# Designing a minibinder for a Flavobacterium ester cyclase

How does a binder grip a surface with so few large hydrophobic side chains? This site on an ester cyclase from Flavobacterium is mostly helical. It offers a patch of glycine, alanines and valines, along with a tyrosine and a leucine, among charged and polar residues. A binder has to cover the nonpolar part while making up for the water it strips from the polar groups.

The target sequence is: MKNEENRSVIQGLYAAINVKDFEYIKTLGHEKSEWFDIPFNSTTIGESSIVASWEKRFTIFPDVTYEIKNLIATDSYVIVQGIERGTHNGTLKLYEKEVEPKGTAIEVGFCDVYYLESGKILKANSNFDVCSLLRQLAA

The starting minibinder, 82 residues long, is: SGKERARVKSLRDQISKLLAVFEKYNGQAQAEGKHVPQVQALLDEFKAVVATVKPDDDAATLAAKLSQSQDIYVRAIILRAQ

The two are predicted to dock like this:
């Protein structure tokens, strides 16, 4: 069933992210793939678009991991809600703010939406709780 | 149709690329000495699925075999993360 296949693809994506298996993650991309990172208001296009966002994330939170709390899969879309955890060890640039690292442990909710076709992620929208992140970093 | 043939080609390419990714991953596990027999067993299971791919498989069949192959690979990366 397409929804079960799509569920497995996205579960595999987060498993691969958590171990930094970028070679596998690249296999899920398409030359027309679009990644929209909502908090940064940025779009990346191409086969490596899926990797680029997490490569940037790892420069800020080198040990970041993702825990899936809820996954809703259809024949075309997968929605993931979960928790992002890591240690702030790189400069965070978010809009007009720059936040230098102090080694703060963070735990932030996220919600990502994926559109899939034939086992490939063609569109993705990423979001996380920016207010919670900034409060934790200011503490 | 042309769309079906393009989809078949894409799915075959994905299976081939995933095999190459898994073989590289298995080589890394061997070099590190971590979970070597277990990762090798999963690669063997993966290769058994790939061996079922036929020249006349349609896109739906190939998508199912790709999904099965991906599930096996994901088991290997979860295992190695332990």
């Amino acid at each position: 069933m397409k929804n079960e296949e799509n569920r497995s693809v996205i579960q595999g994506l987060y498993a691969a992210i958590n171990v930094k298996d970028f070679e596998y993650i690249k296999t899920l991309g398409h030359e027309k793939s679009e990644w929209f990172d909502i908090p940064f208001n940025s779009t990346t296009i191409g086969e490596s678009s899926i990797v680029a966002s997490w490569e940037k994330r790892f420069t800020i939170f080198p040990d970041v991991t993702y825990e899936i709390k809820n996954l809703i899969a259809t024949d075309s879309y997968v929605i993931v809600q979960g928790i992002e955890r890591g240690t702030h060890n790189g400069t965070l640039k978010l809009y007009e703010k720059e936040v230098e690292p102090k080694g703060t442990a963070i735990e932030v909710g996220f919600c990502d939406v994926y559109y899939l076709e034939s086992g490939k992620i063609l569109k993705a929208n990423s979001n996380f709780d920016v207010c919670s992140l900034l409060r934790q970093l200011a503490a | 149709s042309g769309k079906e043939r393009a989809r078949v080609k894409s799915l075959r390419d994905q299976i081939s690329k995933l095999l190459a990714v898994f073989e590289k991953y298995n080589g890394q596990a061997q070099a590190e000495g971590k979970h070597v027999p277990q990762v090798q067993a999963l690669l063997d299971e993966f290769k058994a699925v790939v061996a079922t791919v036929k020249p006349d498989d349609d896109a739906a069949t190939l998508a199912a075999k790709l999904s099965q192959s991906q599930d096996i690979y994901v088991r290997a990366i979860i295992l190695r993360a332990q």

The binder begins with two helices against the site. From helix 1, Leu18 and Val21 rest on the target's Tyr24, while Arg7 and Gln14 hydrogen bond to its Ser118. From helix 3, Tyr73 and Asp71 hydrogen bond to the target's Asp21 and Ser8 respectively, and Val74 and Ile77 cover its Gly12, Ala15 and Ala16. Each candidate is made from the running best and compared with it. All structures and binding effects here are computed estimates, still to be confirmed by experiment.

1. Is the Q70R candidate a weaker or stronger partner for the target? Stronger, by prediction. In binder helix 3, Gln70 only brushes the target's Val9, Tyr24, Leu28 and Gly119. Arg70 lies against Val9 and Tyr24 and hydrogen bonds to the tyrosine, plausibly because its longer side chain offers both a nonpolar stem and a hydrogen-donating tip. The binder's Lys24 also gains a salt bridge to the target's Glu23. Q70R is carried forward.

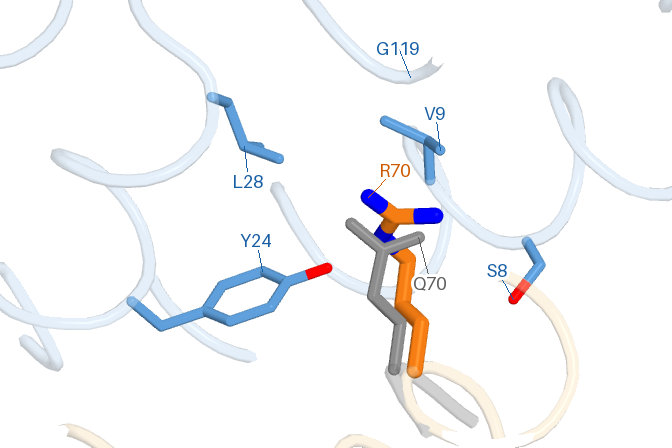
Q70R, with the old side chain in gray, the new one in orange, and target residues Ser8, Val9, Tyr24, Leu28 and Gly119 in blue. These views use one predicted model apiece and draw its polar contacts as dashes; the text follows the consensus of the predictions, so the two can differ.

2. What is the effect of Y73F on binding, in brief? Strongly negative, as modelled. Tyr73 in binder helix 3 hydrogen bonds to the target's Asp21 and leans on its Tyr24. Phenylalanine keeps the ring and drops only the hydroxyl, yet the binder can no longer be placed reliably. This suggests that the bond to Asp21 is an important anchor.

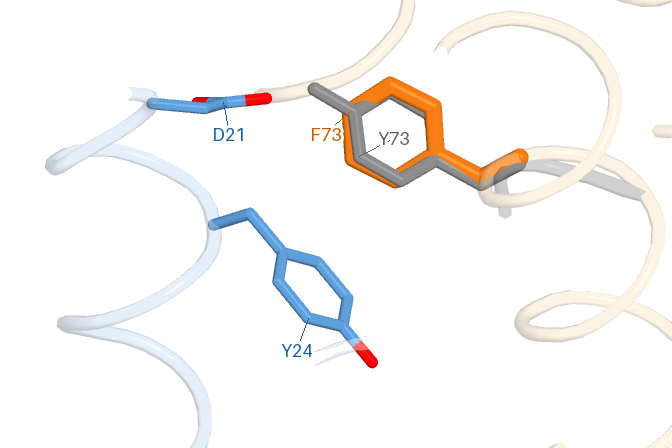
Y73F laid onto the earlier design's pose, beside target residues Asp21 and Tyr24.

3. What does R70E do to target engagement? Far weaker engagement is predicted. The binder's Arg70 contacts the target's Val9 and Tyr24, whereas the glutamate version finds no convincing position. Glutamate is shorter and lacks arginine's hydrogen bond donors, and its negative charge may be unwelcome at a site that already has several acidic residues.

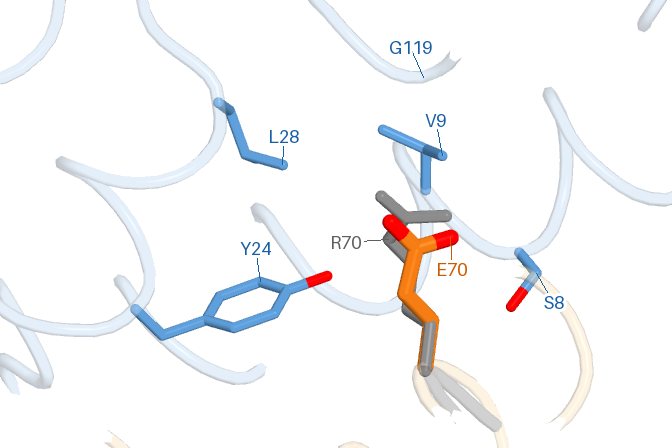
R70E laid onto the earlier design's pose, with target residues Ser8, Val9, Tyr24, Leu28 and Gly119.

4. How does R7N alter the way the binder recognises the target? Predicted recognition worsens. In the running best, Arg7 of helix 1 only grazes the target's Ser118, and Asn7 does the same. The binder's Lys17 is also no longer close to the target's Lys120, which should if anything relieve repulsion. The contacts do not explain this loss.

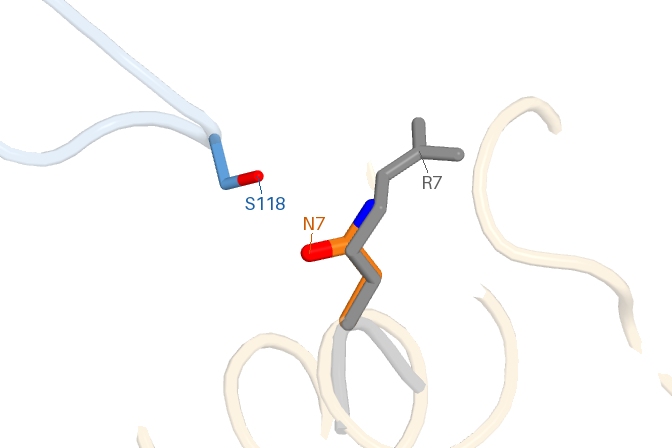
R7N beside target residue Ser118.

5. Is binding better after K17R, or not? It is not, and the prediction is worse. Lys17 in binder helix 1 forms a salt bridge with the target's Glu47 while sitting near the positive charge of its Lys120. Arginine keeps both relationships and adds contact with the target's Thr27. The cause of the decline is unclear, but an extra contact evidently need not improve a design.

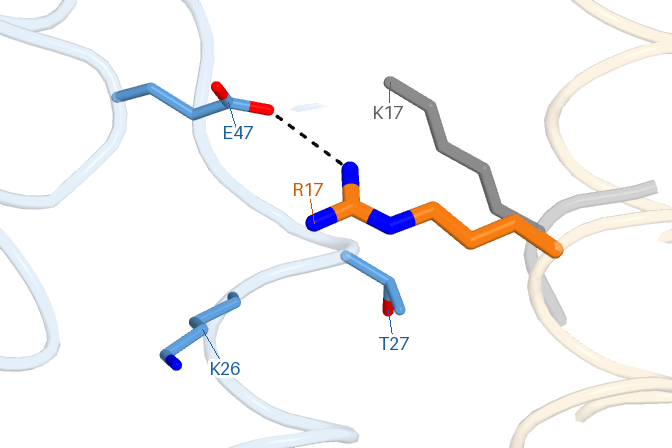
K17R with target residues Lys26, Thr27 and Glu47.

6. If the binder carries Y73W, does its binding get stronger? No, it is expected to weaken greatly. The binder's Tyr73 engages both Asp21 and Tyr24 of the target, and with tryptophan no dependable complex emerges. Tryptophan can donate a hydrogen bond, but from a different place on a bulkier ring system. Together with Y73F, this implies that an aromatic ring alone is not enough here.

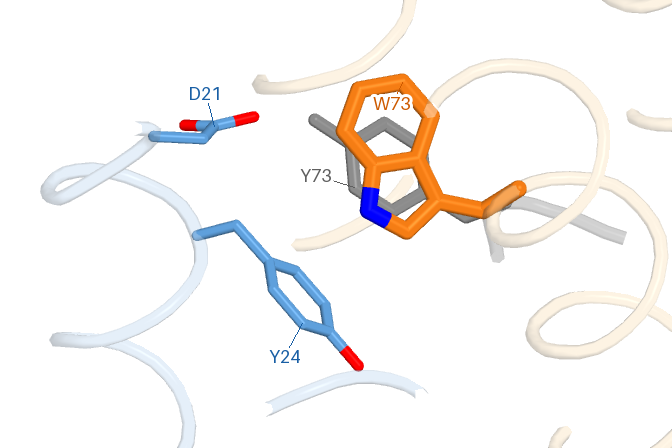
Y73W with target residues Asp21 and Tyr24.

7. Does L18E make the binder a weaker or stronger partner? Much weaker, the prediction says. Leu18 in binder helix 1 sits against the target's Tyr24, and with glutamate the binding arrangement becomes uncertain. A likely reason is that leucine sheds water readily to meet an aromatic ring, while a carboxylate pays heavily to do so.

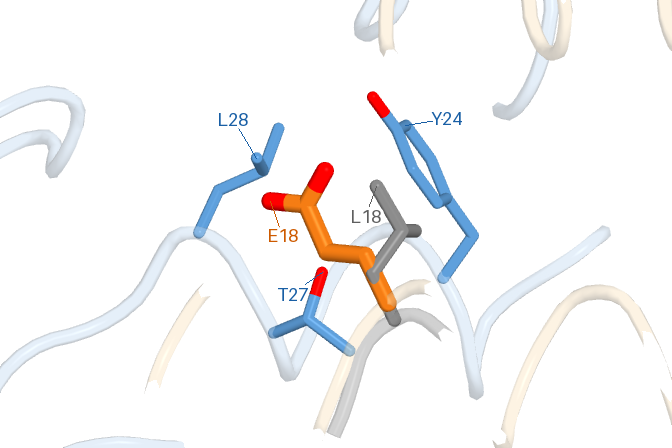
L18E with target residues Tyr24, Thr27 and Leu28.

8. What is the combined effect of A63K and Y73H on binding? Sharply negative, as computed. In binder helix 3, Ala63 hardly reaches the target's Glu5, while Tyr73 holds its Asp21 and Tyr24. The candidate has no trustworthy placement. Histidine may be too short to reproduce tyrosine's hydrogen bond, which would fit the other replacements at 73, but the two edits cannot be separated.

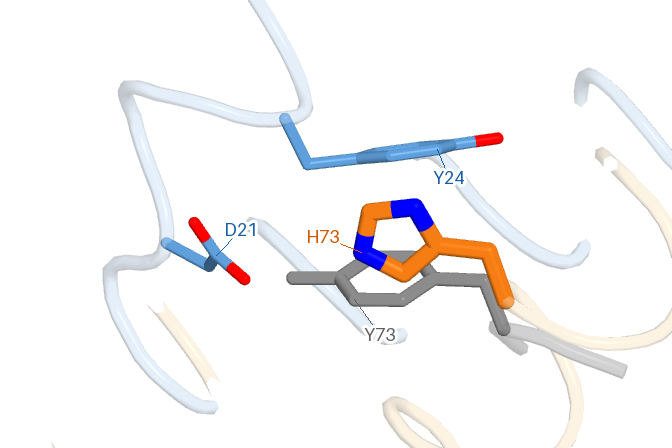
Y73H with target residues Asp21 and Tyr24.

9. What follows for target engagement from A63K with R80Q? Probably much weaker engagement, going by the model. These residues lie toward opposite ends of binder helix 3, with Ala63 skimming the target's Glu5 and Arg80 skimming its Val19 and Asp21. Such light contacts do not explain why a well-defined complex disappears. A63K is shared with the previous candidate, but that does not prove it responsible.

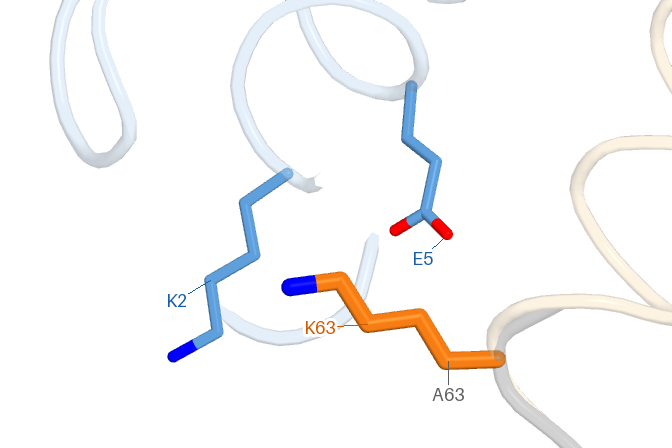
A63K laid onto the earlier design's pose, near target residues Lys2 and Glu5.

10. How do A64H and I77Y alter recognition of the target? Modelled recognition worsens greatly. In binder helix 3, Ala64 makes only glancing contact with the target's Glu5, but Ile77 fits against its Ala15, Ala16 and Tyr24. The edited binder has no clear seat on the target. Tyrosine may be too large for the space that isoleucine fills, although the histidine could also contribute.

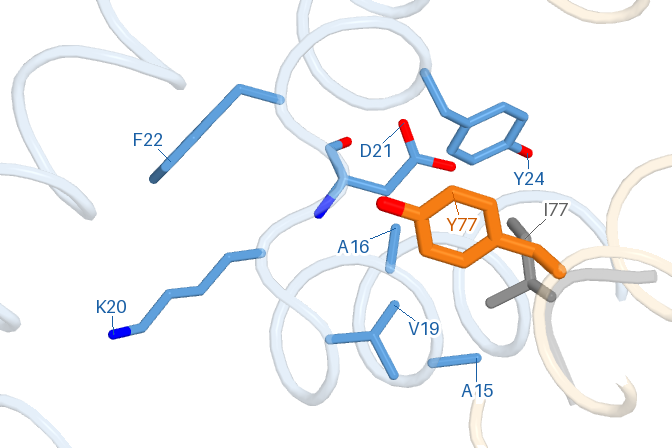
I77Y laid onto the earlier design's pose, with target residues including Ala15, Ala16, Val19 and Tyr24.

11. Is binding better after K24R and A64V? No, it is predicted to be worse. In binder helix 1, Lys24 has a salt bridge to the target's Glu23, which Arg24 scarcely reaches. In helix 3, Val64 loses alanine's faint contact with the target's Glu5. The binder's Gln14 also loses its hydrogen bond to the backbone of the target's Ser118. These losses may outweigh any relief as the binder's Lys17 parts from the target's Lys120, though neither edit can be singled out.

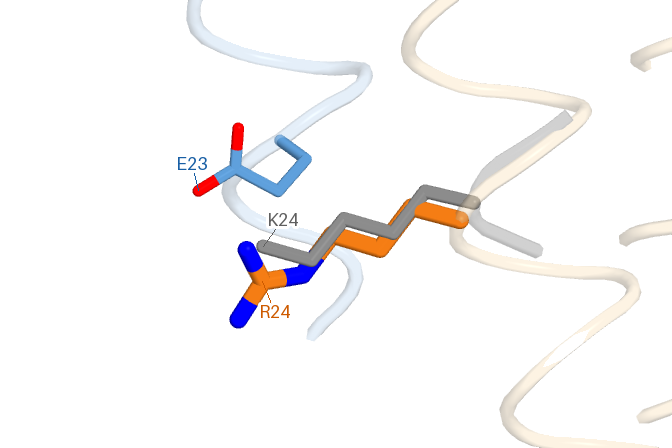
K24R beside target residue Glu23.

12. If the binder carries R7I and A64N, does it bind more strongly? No, computed binding weakens severely. The binder's Arg7 and Ala64 lie at the fringe of the interface, just touching the target's Ser118 and Glu5 respectively, yet the candidate cannot be positioned with confidence. Asparagine tends to favor helices less than alanine does, and R7N hints that Arg7 is useful, but the contacts leave the cause open.

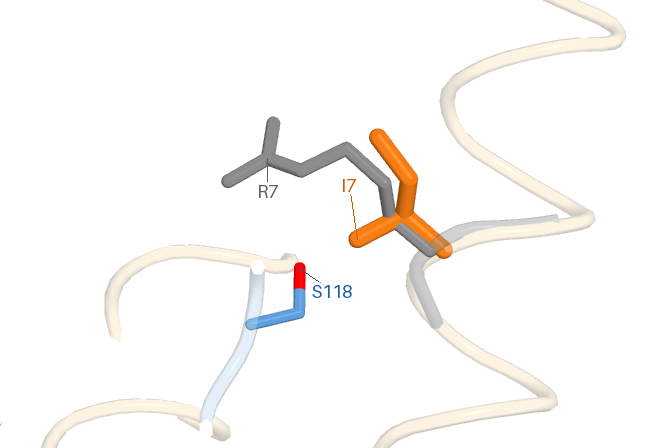
R7I laid onto the earlier design's pose, beside target residue Ser118.

13. Is the candidate with L11T and D71H a weaker or stronger partner? Far weaker, it appears from the model. Leu11 in binder helix 1 lightly touches the target's Ser118, and Asp71 in helix 3 hydrogen bonds to its Ser8. No reliable arrangement is found after the edits. Histidine might disrupt that bond or crowd the surface, and threonine might unsettle helix 1.

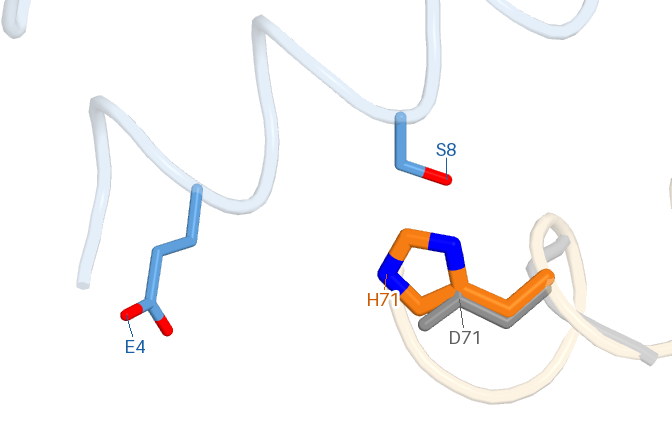
D71H laid onto the earlier design's pose, with target residues Glu4 and Ser8.

14. What is the predicted effect of I78A on binding? Positive. Ile78 in binder helix 3 only brushes the target's Ala15, and Ala78 makes no lasting target contact. Its neighbour Ile77, however, trades contact with the target's Tyr24 for contact with Val19. Trimming a bulky side chain at the edge may let the helix settle more comfortably. I78A joins Q70R in the running best.

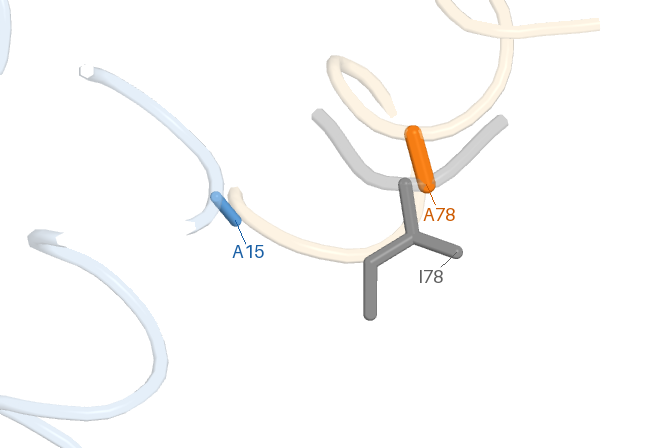
I78A beside target residue Ala15.

15. What consequence do K24V and A81M have for target engagement? Much weaker engagement is expected. The binder's Lys24 lies against the target's Glu23 and pairs with its charge, while Val24 has no stable target contact. At the end of binder helix 3, Ala81 grazes the target's Val19, but Met81 meets its Ile68, Lys69 and Asn70, and the binder sits differently. Losing a salt bridge while adding a long hydrophobic side chain may encourage this alternative placement.

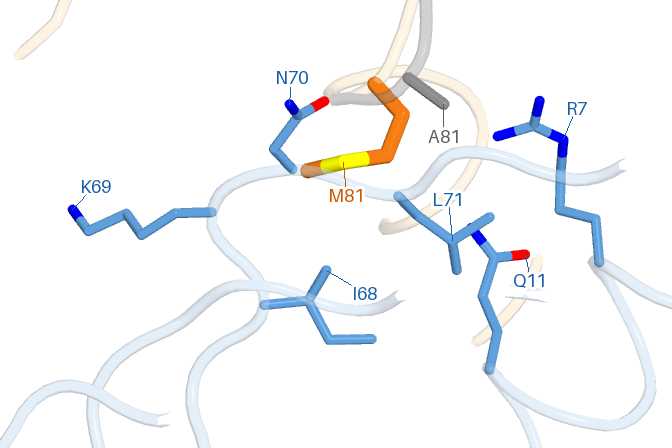
A81M with the old binder laid onto the new pose, near target residues including Ile68, Lys69 and Asn70.

16. How does Q28K alter the way the binder recognises the target? Predicted recognition is about the same. Neither glutamine nor lysine at this position in binder helix 1 keeps in contact with the target, so the new charge has no evident partner. The edit is not carried forward from this candidate.

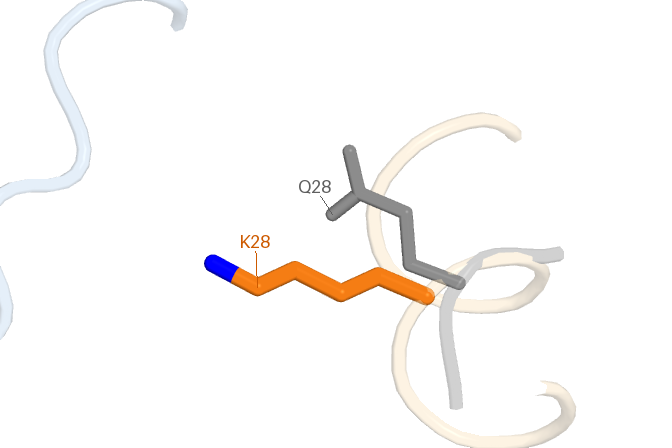
Q28K, with no target residue close enough to be drawn.

17. Is binding better after A64R and D71S, or not? It is computed to be far worse. The binder's Arg64, like the alanine before it, only skims the target's Glu5 and forms no salt bridge. Its Ser71 hardly reaches the target's Ser8, losing the hydrogen bond that Asp71 makes. That loss is a plausible contributor, but the arginine may carry its own cost.

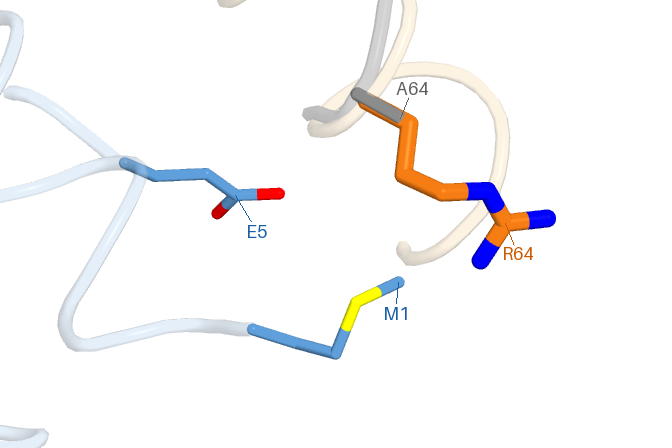
A64R with target residues Met1 and Glu5.

18. If the binder carries L19E and Q28K, does its binding get stronger? Yes, it is predicted to. Neither helix 1 position has a persistent target contact before or after. Elsewhere, the binder's Arg70 switches its hydrogen bond from the target's Tyr24 to the backbone of Gly119, and its Tyr73 settles against the target's Asp21. The binder's Lys24 loses its salt bridge to Glu23, and its Asp71 loses the bond to Ser8. Since Q28K alone changes little, L19E seems to be needed, either by itself or in concert with the lysine. The effect looks indirect, and the contacts do not show how it arises. Both edits are kept.

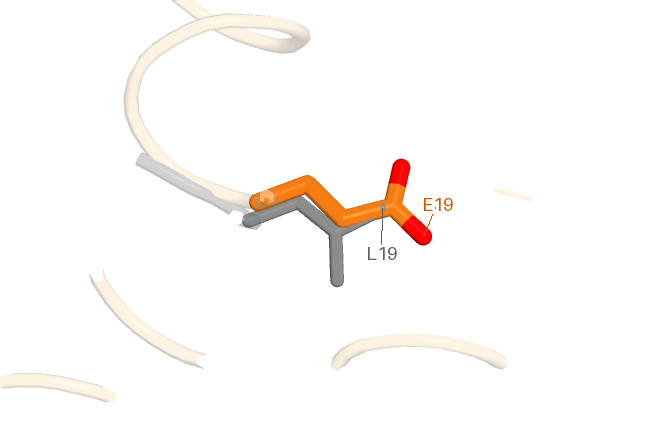
L19E, with no target residue close enough to be drawn.

The overall best design is candidate 18, which carries L19E, Q28K, Q70R and I78A and is predicted to bind far better than the start.

Its sequence is: SGKERARVKSLRDQISKLEAVFEKYNGKAQAEGKHVPQVQALLDEFKAVVATVKPDDDAATLAAKLSQSRDIYVRAIALRAQ

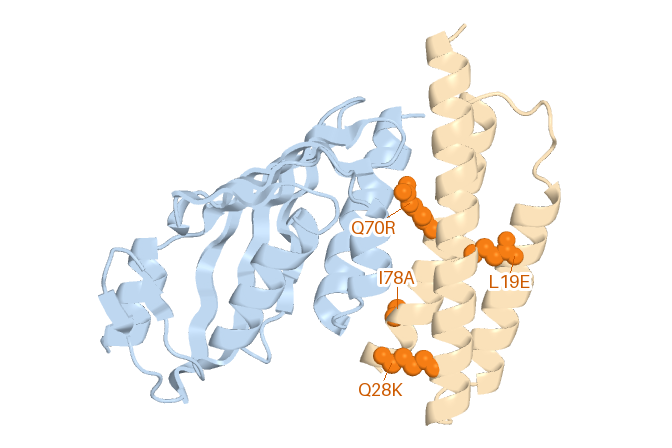
The whole final complex, with the target in pale blue, the binder in pale orange and the side chains that differ from the start as orange spheres.

What, then, does this target want from a binder? On binder helix 3, the predictions favor side chains that combine nonpolar contact with a well-placed hydrogen bond. Position 73 calls for tyrosine, which meets the target's Tyr24 and bonds to its Asp21, and neither phenylalanine nor tryptophan substitutes. Position 70 prefers arginine to glutamine or glutamate for reaching the target's Val9 and Gly119. The binder's aliphatic Val74 and Ile77 cover the target's Gly12, Ala16 and Val19, and alanine is preferred to isoleucine next door at 78.

On binder helix 1, the predictions favor hydrophobic Leu18, which joins Val21 against the target's Tyr24, and lysine over arginine at 17, opposite the target's Glu47. The best design also keeps Arg7 at the fringe and Gln14 bonded to the backbone of the target's Ser118, and it benefits from Glu19 with Lys28 away from the interface.

The clearest things to avoid are glutamate at binder positions 18 and 70 and replacing Tyr73. Changes at binder positions 24, 63, 64, 71 and 77 also warrant caution, although the predictions against them come only from paired edits.